Student: The target is a phage tail assembly protein from Betaproteobacteria: MQEMIKLSTAIKLNDVLVNQLQLREPTVGDQLDVQVLGKSDAEREQLMFARLCDCAPNDLRQLTLRDYKKLQDAYFRLLSDDREP

The starting antibody Fv is: VH: EVQLQESGPSLVKPSQTLSLTCSVTGDSVSRRLWSWIRKFPGNKLEYMGYIHRNGAYLYHPSLKSRISITRDTSKNQHYLQLSSVTTEDTATYYCANGFAYYWGEGTLVTVSA VL: DIVLTQSPATLSVTPGDSVSLSCRASQSVSKLLHWYQQKSHESPRLLIKYATTLMSGIPSRFSGSGSGTDFTLSINSVETEDFGMYFCQQLSFSGITFGGGTKLEIK

Computed backbone of the complex, before any changes:
Amino acid sequence: MQEMIKLSTAIKLNDVLVNQLQLREPTVGDQLDVQVLGKSDAEREQLMFARLCDCAPNDLRQLTLRDYKKLQDAYFRLLSDDREP
Amino acid sequence: EVQLQESGPSLVKPSQTLSLTCSVTGDSVSRRLWSWIRKFPGNKLEYMGYIHRNGAYLYHPSLKSRISITRDTSKNQHYLQLSSVTTEDTATYYCANGFAYYWGEGTLVTVSA
Amino acid sequence: DIVLTQSPATLSVTPGDSVSLSCRASQSVSKLLHWYQQKSHESPRLLIKYATTLMSGIPSRFSGSGSGTDFTLSINSVETEDFGMYFCQQLSFSGITFGGGTKLEIK
Repeated sequence: MQEMIKLSTAIKLNDVLVNQLQLREPTVGDQLDVQVLGKSDAEREQLMFARLCDCAPNDLRQLTLRDYKKLQDAYFRLLSDDREP
Repeated sequence: EVQLQESGPSLVKPSQTLSLTCSVTGDSVSRRLWSWIRKFPGNKLEYMGYIHRNGAYLYHPSLKSRISITRDTSKNQHYLQLSSVTTEDTATYYCANGFAYYWGEGTLVTVSA
Repeated sequence: DIVLTQSPATLSVTPGDSVSLSCRASQSVSKLLHWYQQKSHESPRLLIKYATTLMSGIPSRFSGSGSGTDFTLSINSVETEDFGMYFCQQLSFSGITFGGGTKLEIK
């Protein structure tokens, strides 16, 4: 399951400007890895989102706070599967 | 429609392990995220944790040394285990789908000597 | 942990009054805030998800607003069936927490 996030401000990934990010559903491995690697909840979140977007954690530092909030919202929608049963 | 029903003991002694079962109908346990939430006397709600369809889990920090949330897809059930209970664990326990789209009926668990 | 502070703790109103219930977060939670109603002897019911989205089957007199730290649940023209407890909930990596609740009661 994936969700596309449209960015209000484009960012540069691998020397290419992008105006959207694709978030995939997190796996058990993702959650276990960020728990070990992250030292704070904020760092674990950044590490998780970078993994789900298939980018480096530093790439996410380019996001405006407005666009970062879109990732936060999408993450919990992907976890909850907001579709009706 | 999705229905959730908690079952388990209504009385547990201090230091024992509280074990509750959530039986799910109308949906598959293997396809959703499933939560446990409790309501203390005085109307205080606490989100205890979840188990995700992919096997990932998250526990409330104050509980993570004592809590286990698991599932059995063949029985279409998920479970709460809370070890080393005290009278402060007296609460109504709810299972829920998501964070929380549907709630079970709740079961009162009293921890008393 | 992100603390959600609900105010007032108790709100006494007459049916037909319009009311606003406040939920304030200690840190920004974006729009990741849900509102629940719990009537006596019932389980909580999700009213509004993601700050503003009214759940199917919930009367249109309920609405939610806010983003970041300040959120409001509004009930336009309270009906007798609306009395009970109201809780807000936030979702974040620092944890999932509920507010302390607002009791809506008949004056």

Every structure and binding effect here comes from computation, not measurement.

Numbering each chain sequentially, what happens with heavy-chain Y57S and Y102R plus light-chain F93L?

Tutor: Predicted affinity falls, so the starting design remains the template, the best so far. In it, light-chain F93 lies against target R44, E45, M48 and Y75, heavy-chain Y102 touches target P85, and heavy-chain Y57 makes a backbone hydrogen bond to target Q31. The variant cannot be placed reliably. Leucine may cover less of the target than phenylalanine, but any of the edits could be responsible.

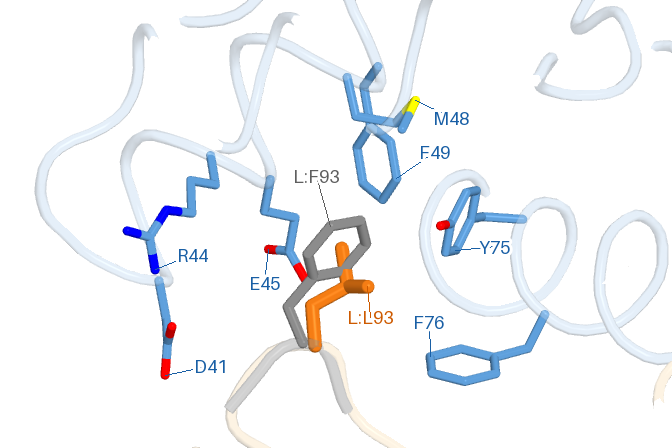
Light-chain F93L near target R44, E45, M48 and Y75, with the old side chain gray, the new one orange and target residues blue. In every panel, a dashed line is a polar contact in that particular model; a bond that most other predictions lack is treated as absent in the text.

Student: What about heavy-chain A56V?

Tutor: It is expected to enhance affinity, and it joins the template. In CDR-H2, alanine touches target V28, whereas valine rests against target P26 and T27. Light-chain Y50 also loses contact with target R77. The small branched side chain probably fits this target loop more snugly.

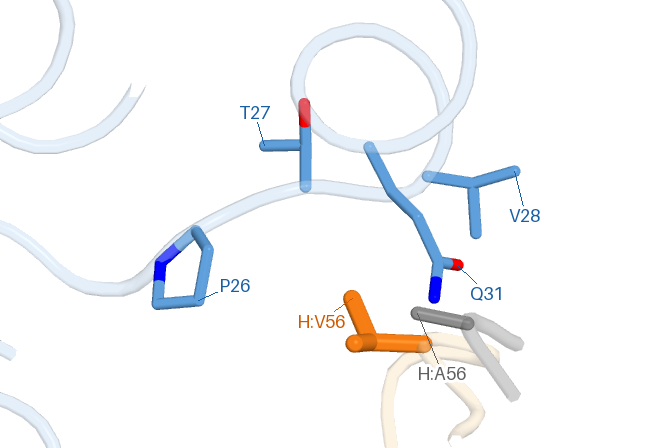
Heavy-chain A56V beside target P26, T27, V28 and Q31.

Student: How do heavy-chain R31Q and F99E fare with light-chain S56R?

Tutor: They bring a large predicted loss and are dropped. In the template, heavy-chain F99 in CDR-H3 nestles against target F76, L79 and S80, heavy-chain R31 is near the like-charged target R83, and light-chain S56 has no lasting contact. The new contacts are uncertain. A charge on that mostly hydrophobic patch is a plausible cause, though this round does not isolate it.

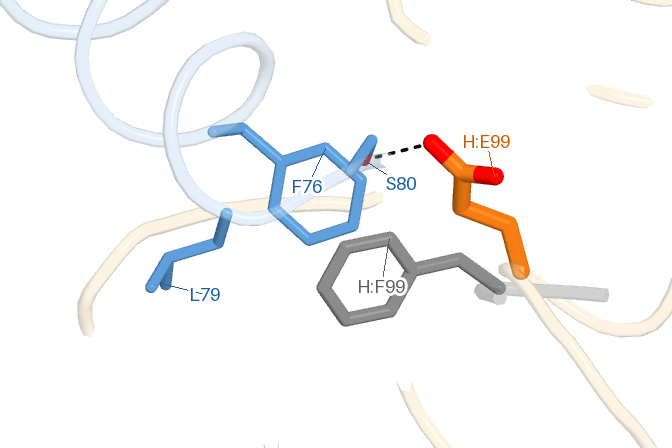
Heavy-chain F99E with target F76, L79 and S80.

Student: And heavy-chain R53I and N54S with light-chain S30N?

Tutor: Predicted affinity rises, and all three carry forward. In CDR-L1, light-chain N30 keeps serine's hydrogen bond to target D73, adds one to Q72 and touches K69. In CDR-H2, heavy-chain I53 gives up a salt bridge to target E25, which heavy-chain R32 takes over. Heavy-chain S54 only grazes target P26 and V28, where asparagine bonds to the P26 backbone. The new light-chain amide may outweigh these losses, but the credit cannot be divided.

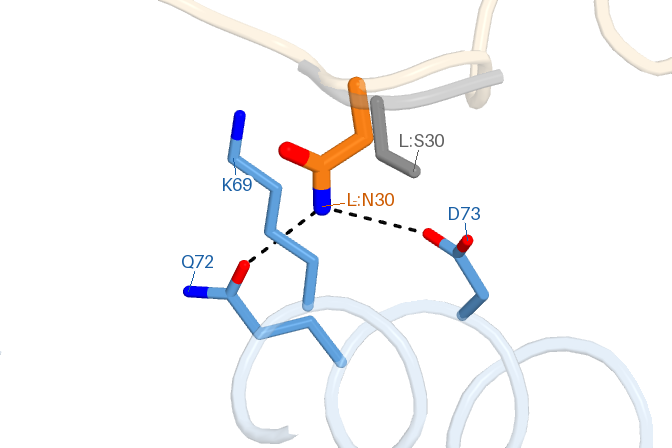
Light-chain S30N with target K69, Q72 and D73.

Student: What comes of heavy-chain G55A and Y101M with light-chain S94L?

Tutor: Predicted affinity is much lower, so the template stands. Heavy-chain M101 in CDR-H3 still touches target D82 but lacks tyrosine's hydrogen bond to it. Heavy-chain A55 leans on target V28, which glycine only brushes, and light-chain L94 meets target D41 as serine does. The lost bond, a less flexible loop or a greasy group beside an acid could each contribute.

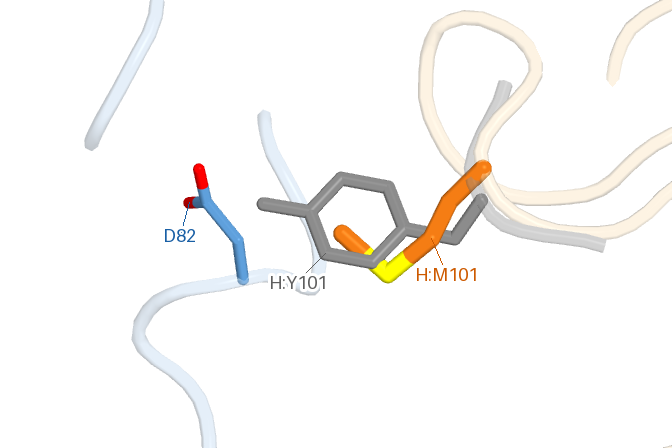
Heavy-chain Y101M next to target D82.

Student: What does light-chain G95S do alone?

Tutor: It is predicted to destabilize the complex greatly and is set aside. This CDR-L3 glycine makes no persistent contact, and the variant has no dependable placement, so the contacts do not explain the result.

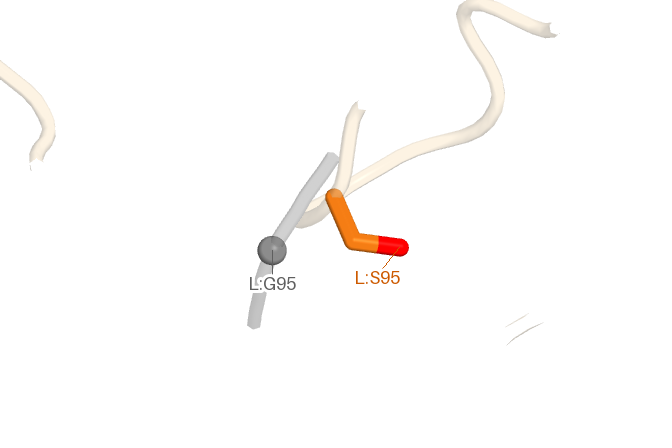
Light-chain G95S, with no target residue close enough to draw.

Student: And heavy-chain R31K?

Tutor: Predicted affinity is essentially unchanged, and the template stays. Neither arginine nor lysine steadily engages the target from this CDR-H1 site, and the charge is conserved.

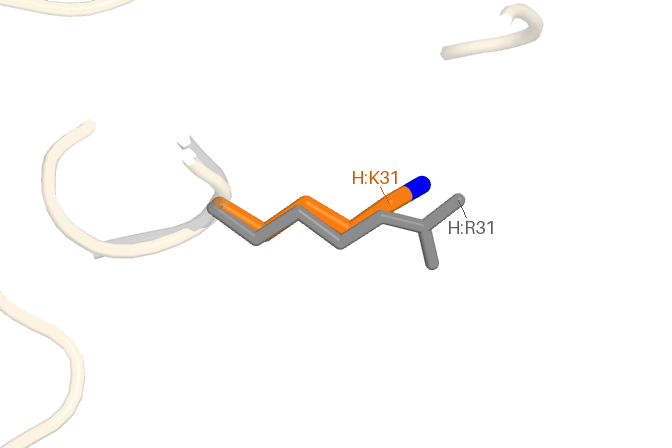
Heavy-chain R31K, with no target residue in drawing range.

Student: How about heavy-chain L33K and Y50I with light-chain S92H?

Tutor: Predicted affinity falls sharply, and none is kept. In the template, heavy-chain L33 in CDR-H1 sits against target L79, heavy-chain Y50 skims target Y75 and L79, and light-chain S92 skims target F76. The variant's arrangement is unresolved. Lysine seems a poor partner for a leucine, although the other edits border the same hydrophobic surface.

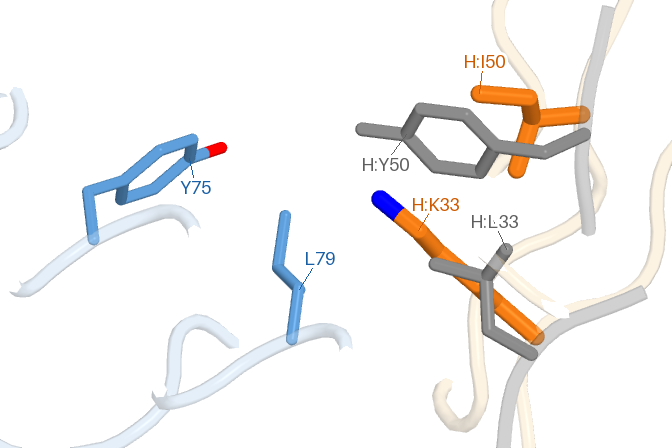
Heavy-chain L33K and Y50I, laid onto the template's pose, near target Y75 and L79.

Student: What follows from heavy-chain V29I and Y57F with light-chain N30S?

Tutor: They are expected to reduce affinity and are discarded. Light-chain S30 retains target K69 and D73 but loses the hydrogen bond to Q72. Heavy-chain F57 preserves tyrosine's contacts with target Q31, while heavy-chain I29 loses a faint touch on target E84. The missing bond is a reasonable suspect, consistent with the earlier round that introduces asparagine.

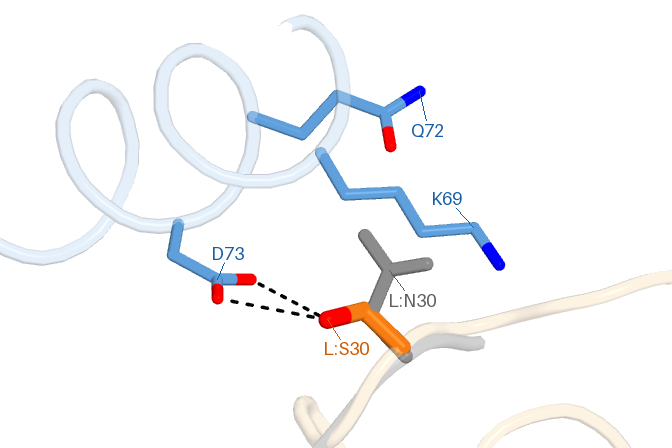
Light-chain N30S alongside target K69, Q72 and D73.

Student: What about heavy-chain Y57D by itself?

Tutor: The predicted loss is large, so tyrosine stays. In CDR-H2, it lies against target Q31 and makes a backbone hydrogen bond to it. Aspartate yields no trustworthy model of the complex. Since it could in principle make the same backbone bond, losing the ring or adding a charge is the likelier problem.

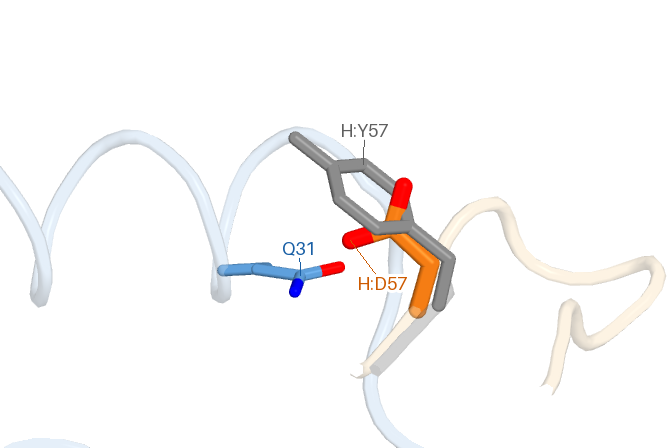
Heavy-chain Y57D, overlaid on the template's pose, beside target Q31.

Student: And heavy-chain V29I, Y57F and F99L together?

Tutor: Predicted affinity is far lower, and the template holds. The variant's contacts cannot be assigned with confidence. The first two edits also appear in a milder loss that preserves the contacts with target Q31, so suspicion falls on F99L. Leucine is hydrophobic, but may not replace a flat ring against target F76, L79 and S80.

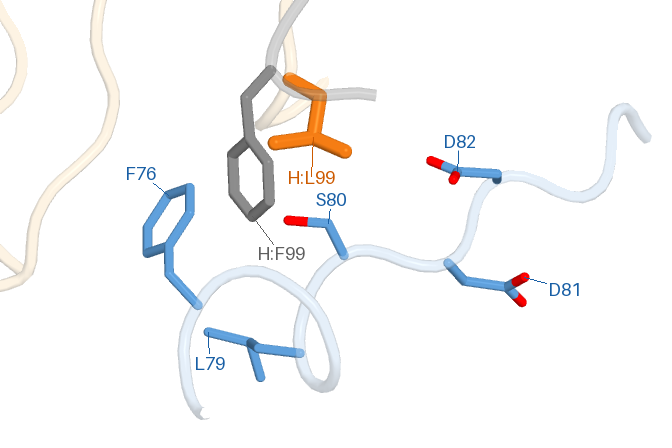
Heavy-chain F99L near target F76, L79 and S80.

Student: What happens with heavy-chain R32K plus light-chain K49T and S94G?

Tutor: Predicted affinity holds about level, and the edits are not adopted. Heavy-chain K32 keeps arginine's salt bridge to target E25, loses M1 and bonds to the S80 backbone. In the framework, light-chain T49 trades a salt bridge with target D82 for contact with P85, while light-chain G94 hardly reaches target D41. Heavy-chain Y101 and light-chain Y50 also lose their hydrogen bonds to target D82. Gains and losses may cancel.

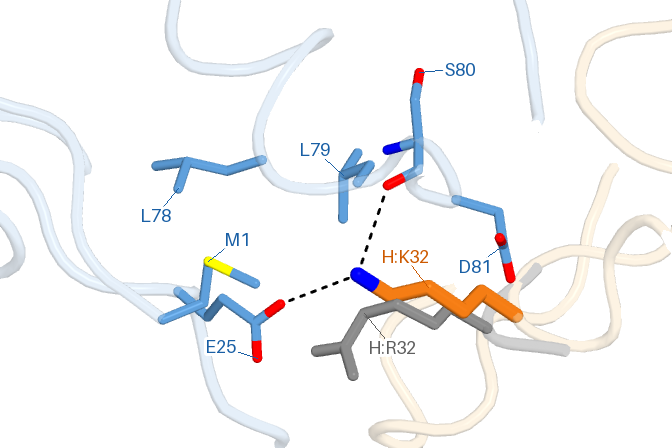
Heavy-chain R32K among target M1, E25, S80 and D81.

Student: How do heavy-chain Y50H and I53R fare with light-chain G95S?

Tutor: Predicted affinity is higher, making this the template. Where isoleucine has no stable partner, heavy-chain R53 forms salt bridges with target E25 and D81. Heavy-chain R32 shifts its bridge from target E25 to D81, and light-chain Y50 gains a hydrogen bond to target S80. Heavy-chain H50 loses tyrosine's faint contacts, and heavy-chain L33 leaves target L79. Better charge pairing may drive the gain. Light-chain S95 still has no steady contact, so its earlier cost apparently depends on context.

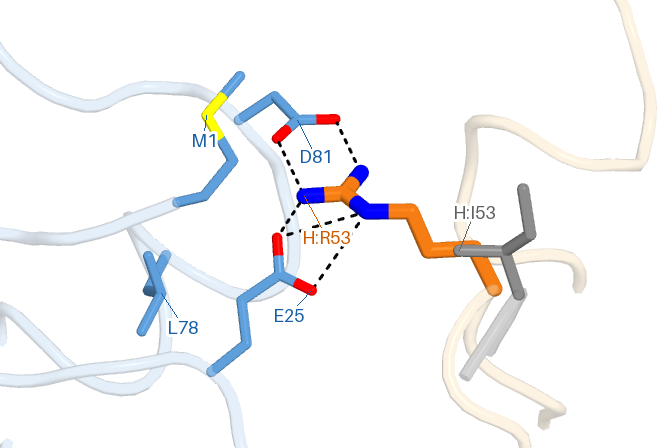
Heavy-chain I53R with target M1, E25, L78 and D81.

Student: What does heavy-chain F99Y do?

Tutor: It is expected to reduce affinity substantially, so phenylalanine remains. Tyrosine keeps target F76 and S80 but loses L79. Hydrogen bonds also vanish between heavy-chain S54 and target P26, and between light-chain Y50 and target S80. The edit adds only a hydroxyl, suggesting a tight site with little tolerance for extra bulk or polarity.

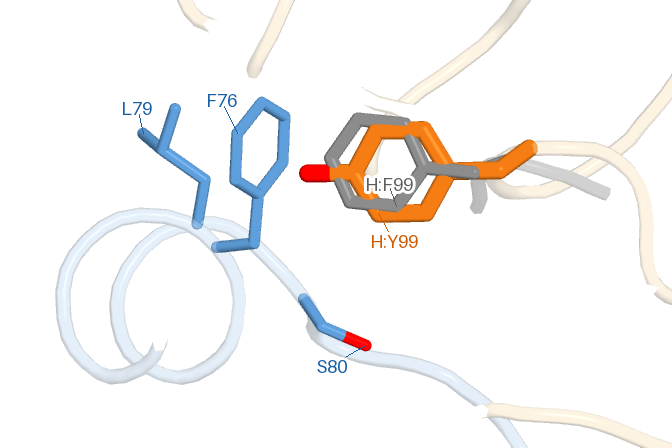
Heavy-chain F99Y beside target F76, L79 and S80.

Student: And heavy-chain V56F and F99I with light-chain N30S?

Tutor: Predicted affinity falls steeply, and the template is retained. There, heavy-chain V56 fits against target P26, T27 and Q31, heavy-chain F99 covers the hydrophobic patch, and light-chain N30 bonds to target Q72 and D73. No reliable arrangement emerges for the variant, so crowding, the missing ring and a lost hydrogen bond are only possibilities.

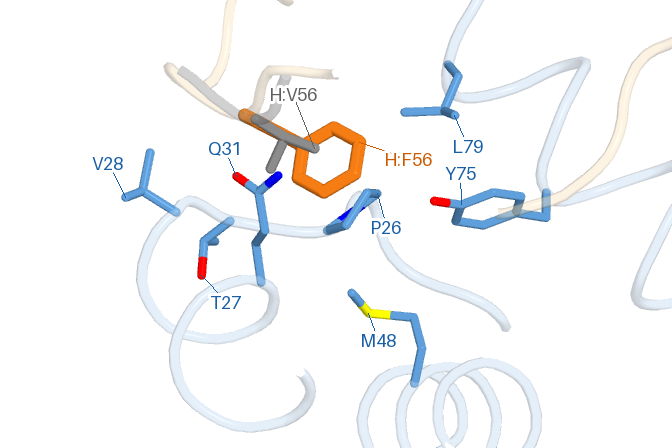
Heavy-chain V56F near target P26, T27, V28 and Q31.

Student: What about heavy-chain R31K and H50Y with light-chain M55E?

Tutor: They are predicted to stabilize the complex and enter the template. Unlike histidine, heavy-chain Y50 brushes target Y75 and L79, and heavy-chain L33 regains its contact with target L79. Heavy-chain K31 grazes target D81 as arginine does, and light-chain position 55 in CDR-L2 has no regular contact either way. Restored hydrophobic packing may help, but no edit is isolated.

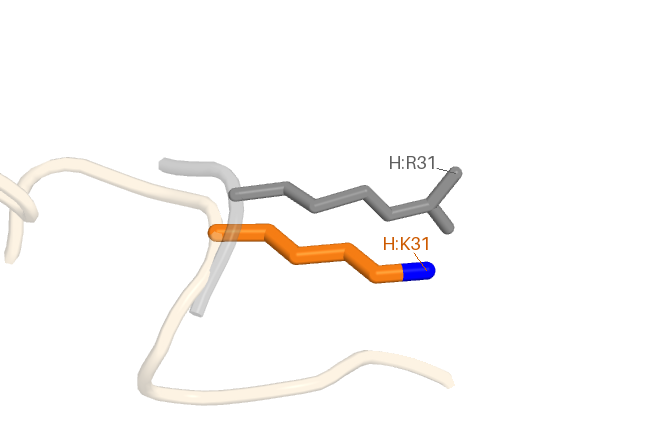
Heavy-chain R31K, with no target residue near enough to show.

Student: Which design is best overall?

Tutor: This last template, whose predicted affinity is far higher than the start's and whose interface is confidently modelled. It carries heavy-chain R31K, N54S and A56V with light-chain S30N, M55E and G95S: VH: EVQLQESGPSLVKPSQTLSLTCSVTGDSVSKRLWSWIRKFPGNKLEYMGYIHRSGVYLYHPSLKSRISITRDTSKNQHYLQLSSVTTEDTATYYCANGFAYYWGEGTLVTVSA VL: DIVLTQSPATLSVTPGDSVSLSCRASQSVNKLLHWYQQKSHESPRLLIKYATTLESGIPSRFSGSGSGTDFTLSINSVETEDFGMYFCQQLSFSSITFGGGTKLEIK

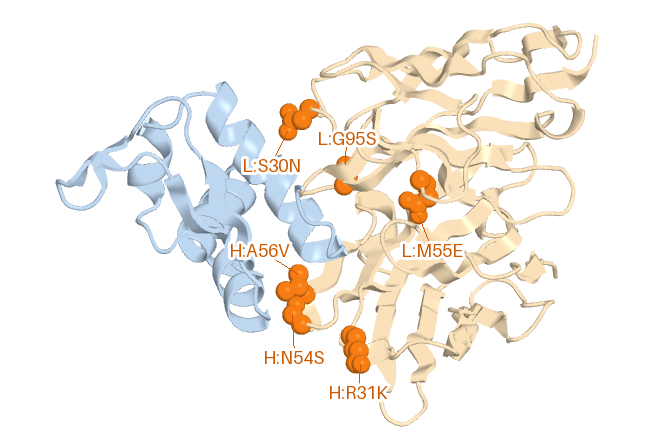
The final complex, with the target pale blue, the binder pale orange and side chains differing from the start as orange spheres.

Student: So what does this target want from a binder?

Tutor: The predictions favor a hydrophobic center with polar partners around it. Heavy-chain F99, L33 and H52 and light-chain L32 and L91 cover target F76 and L79, while light-chain F93 sets a ring against target M48 and Y75. Around target P26 to Q31, they favor a compact valine at heavy-chain 56 and an aromatic residue at heavy-chain 57.

At the edges, they favor an amide at light-chain 30 for target Q72 and D73, and positive charges at heavy-chain 32 and 53 for target E25 and D81. Heavy-chain Y101 and light-chain K49 and Y50 engage target D82, though one round trades those contacts without a clear predicted cost.

The clearest edits to avoid are heavy-chain F99Y and Y57D, each a large predicted loss alone. Light-chain G95S is also costly alone and is accepted only alongside other edits. Combined edits further suggest keeping charges off the hydrophobic center, and every variant replacing heavy-chain F99 has far lower predicted affinity.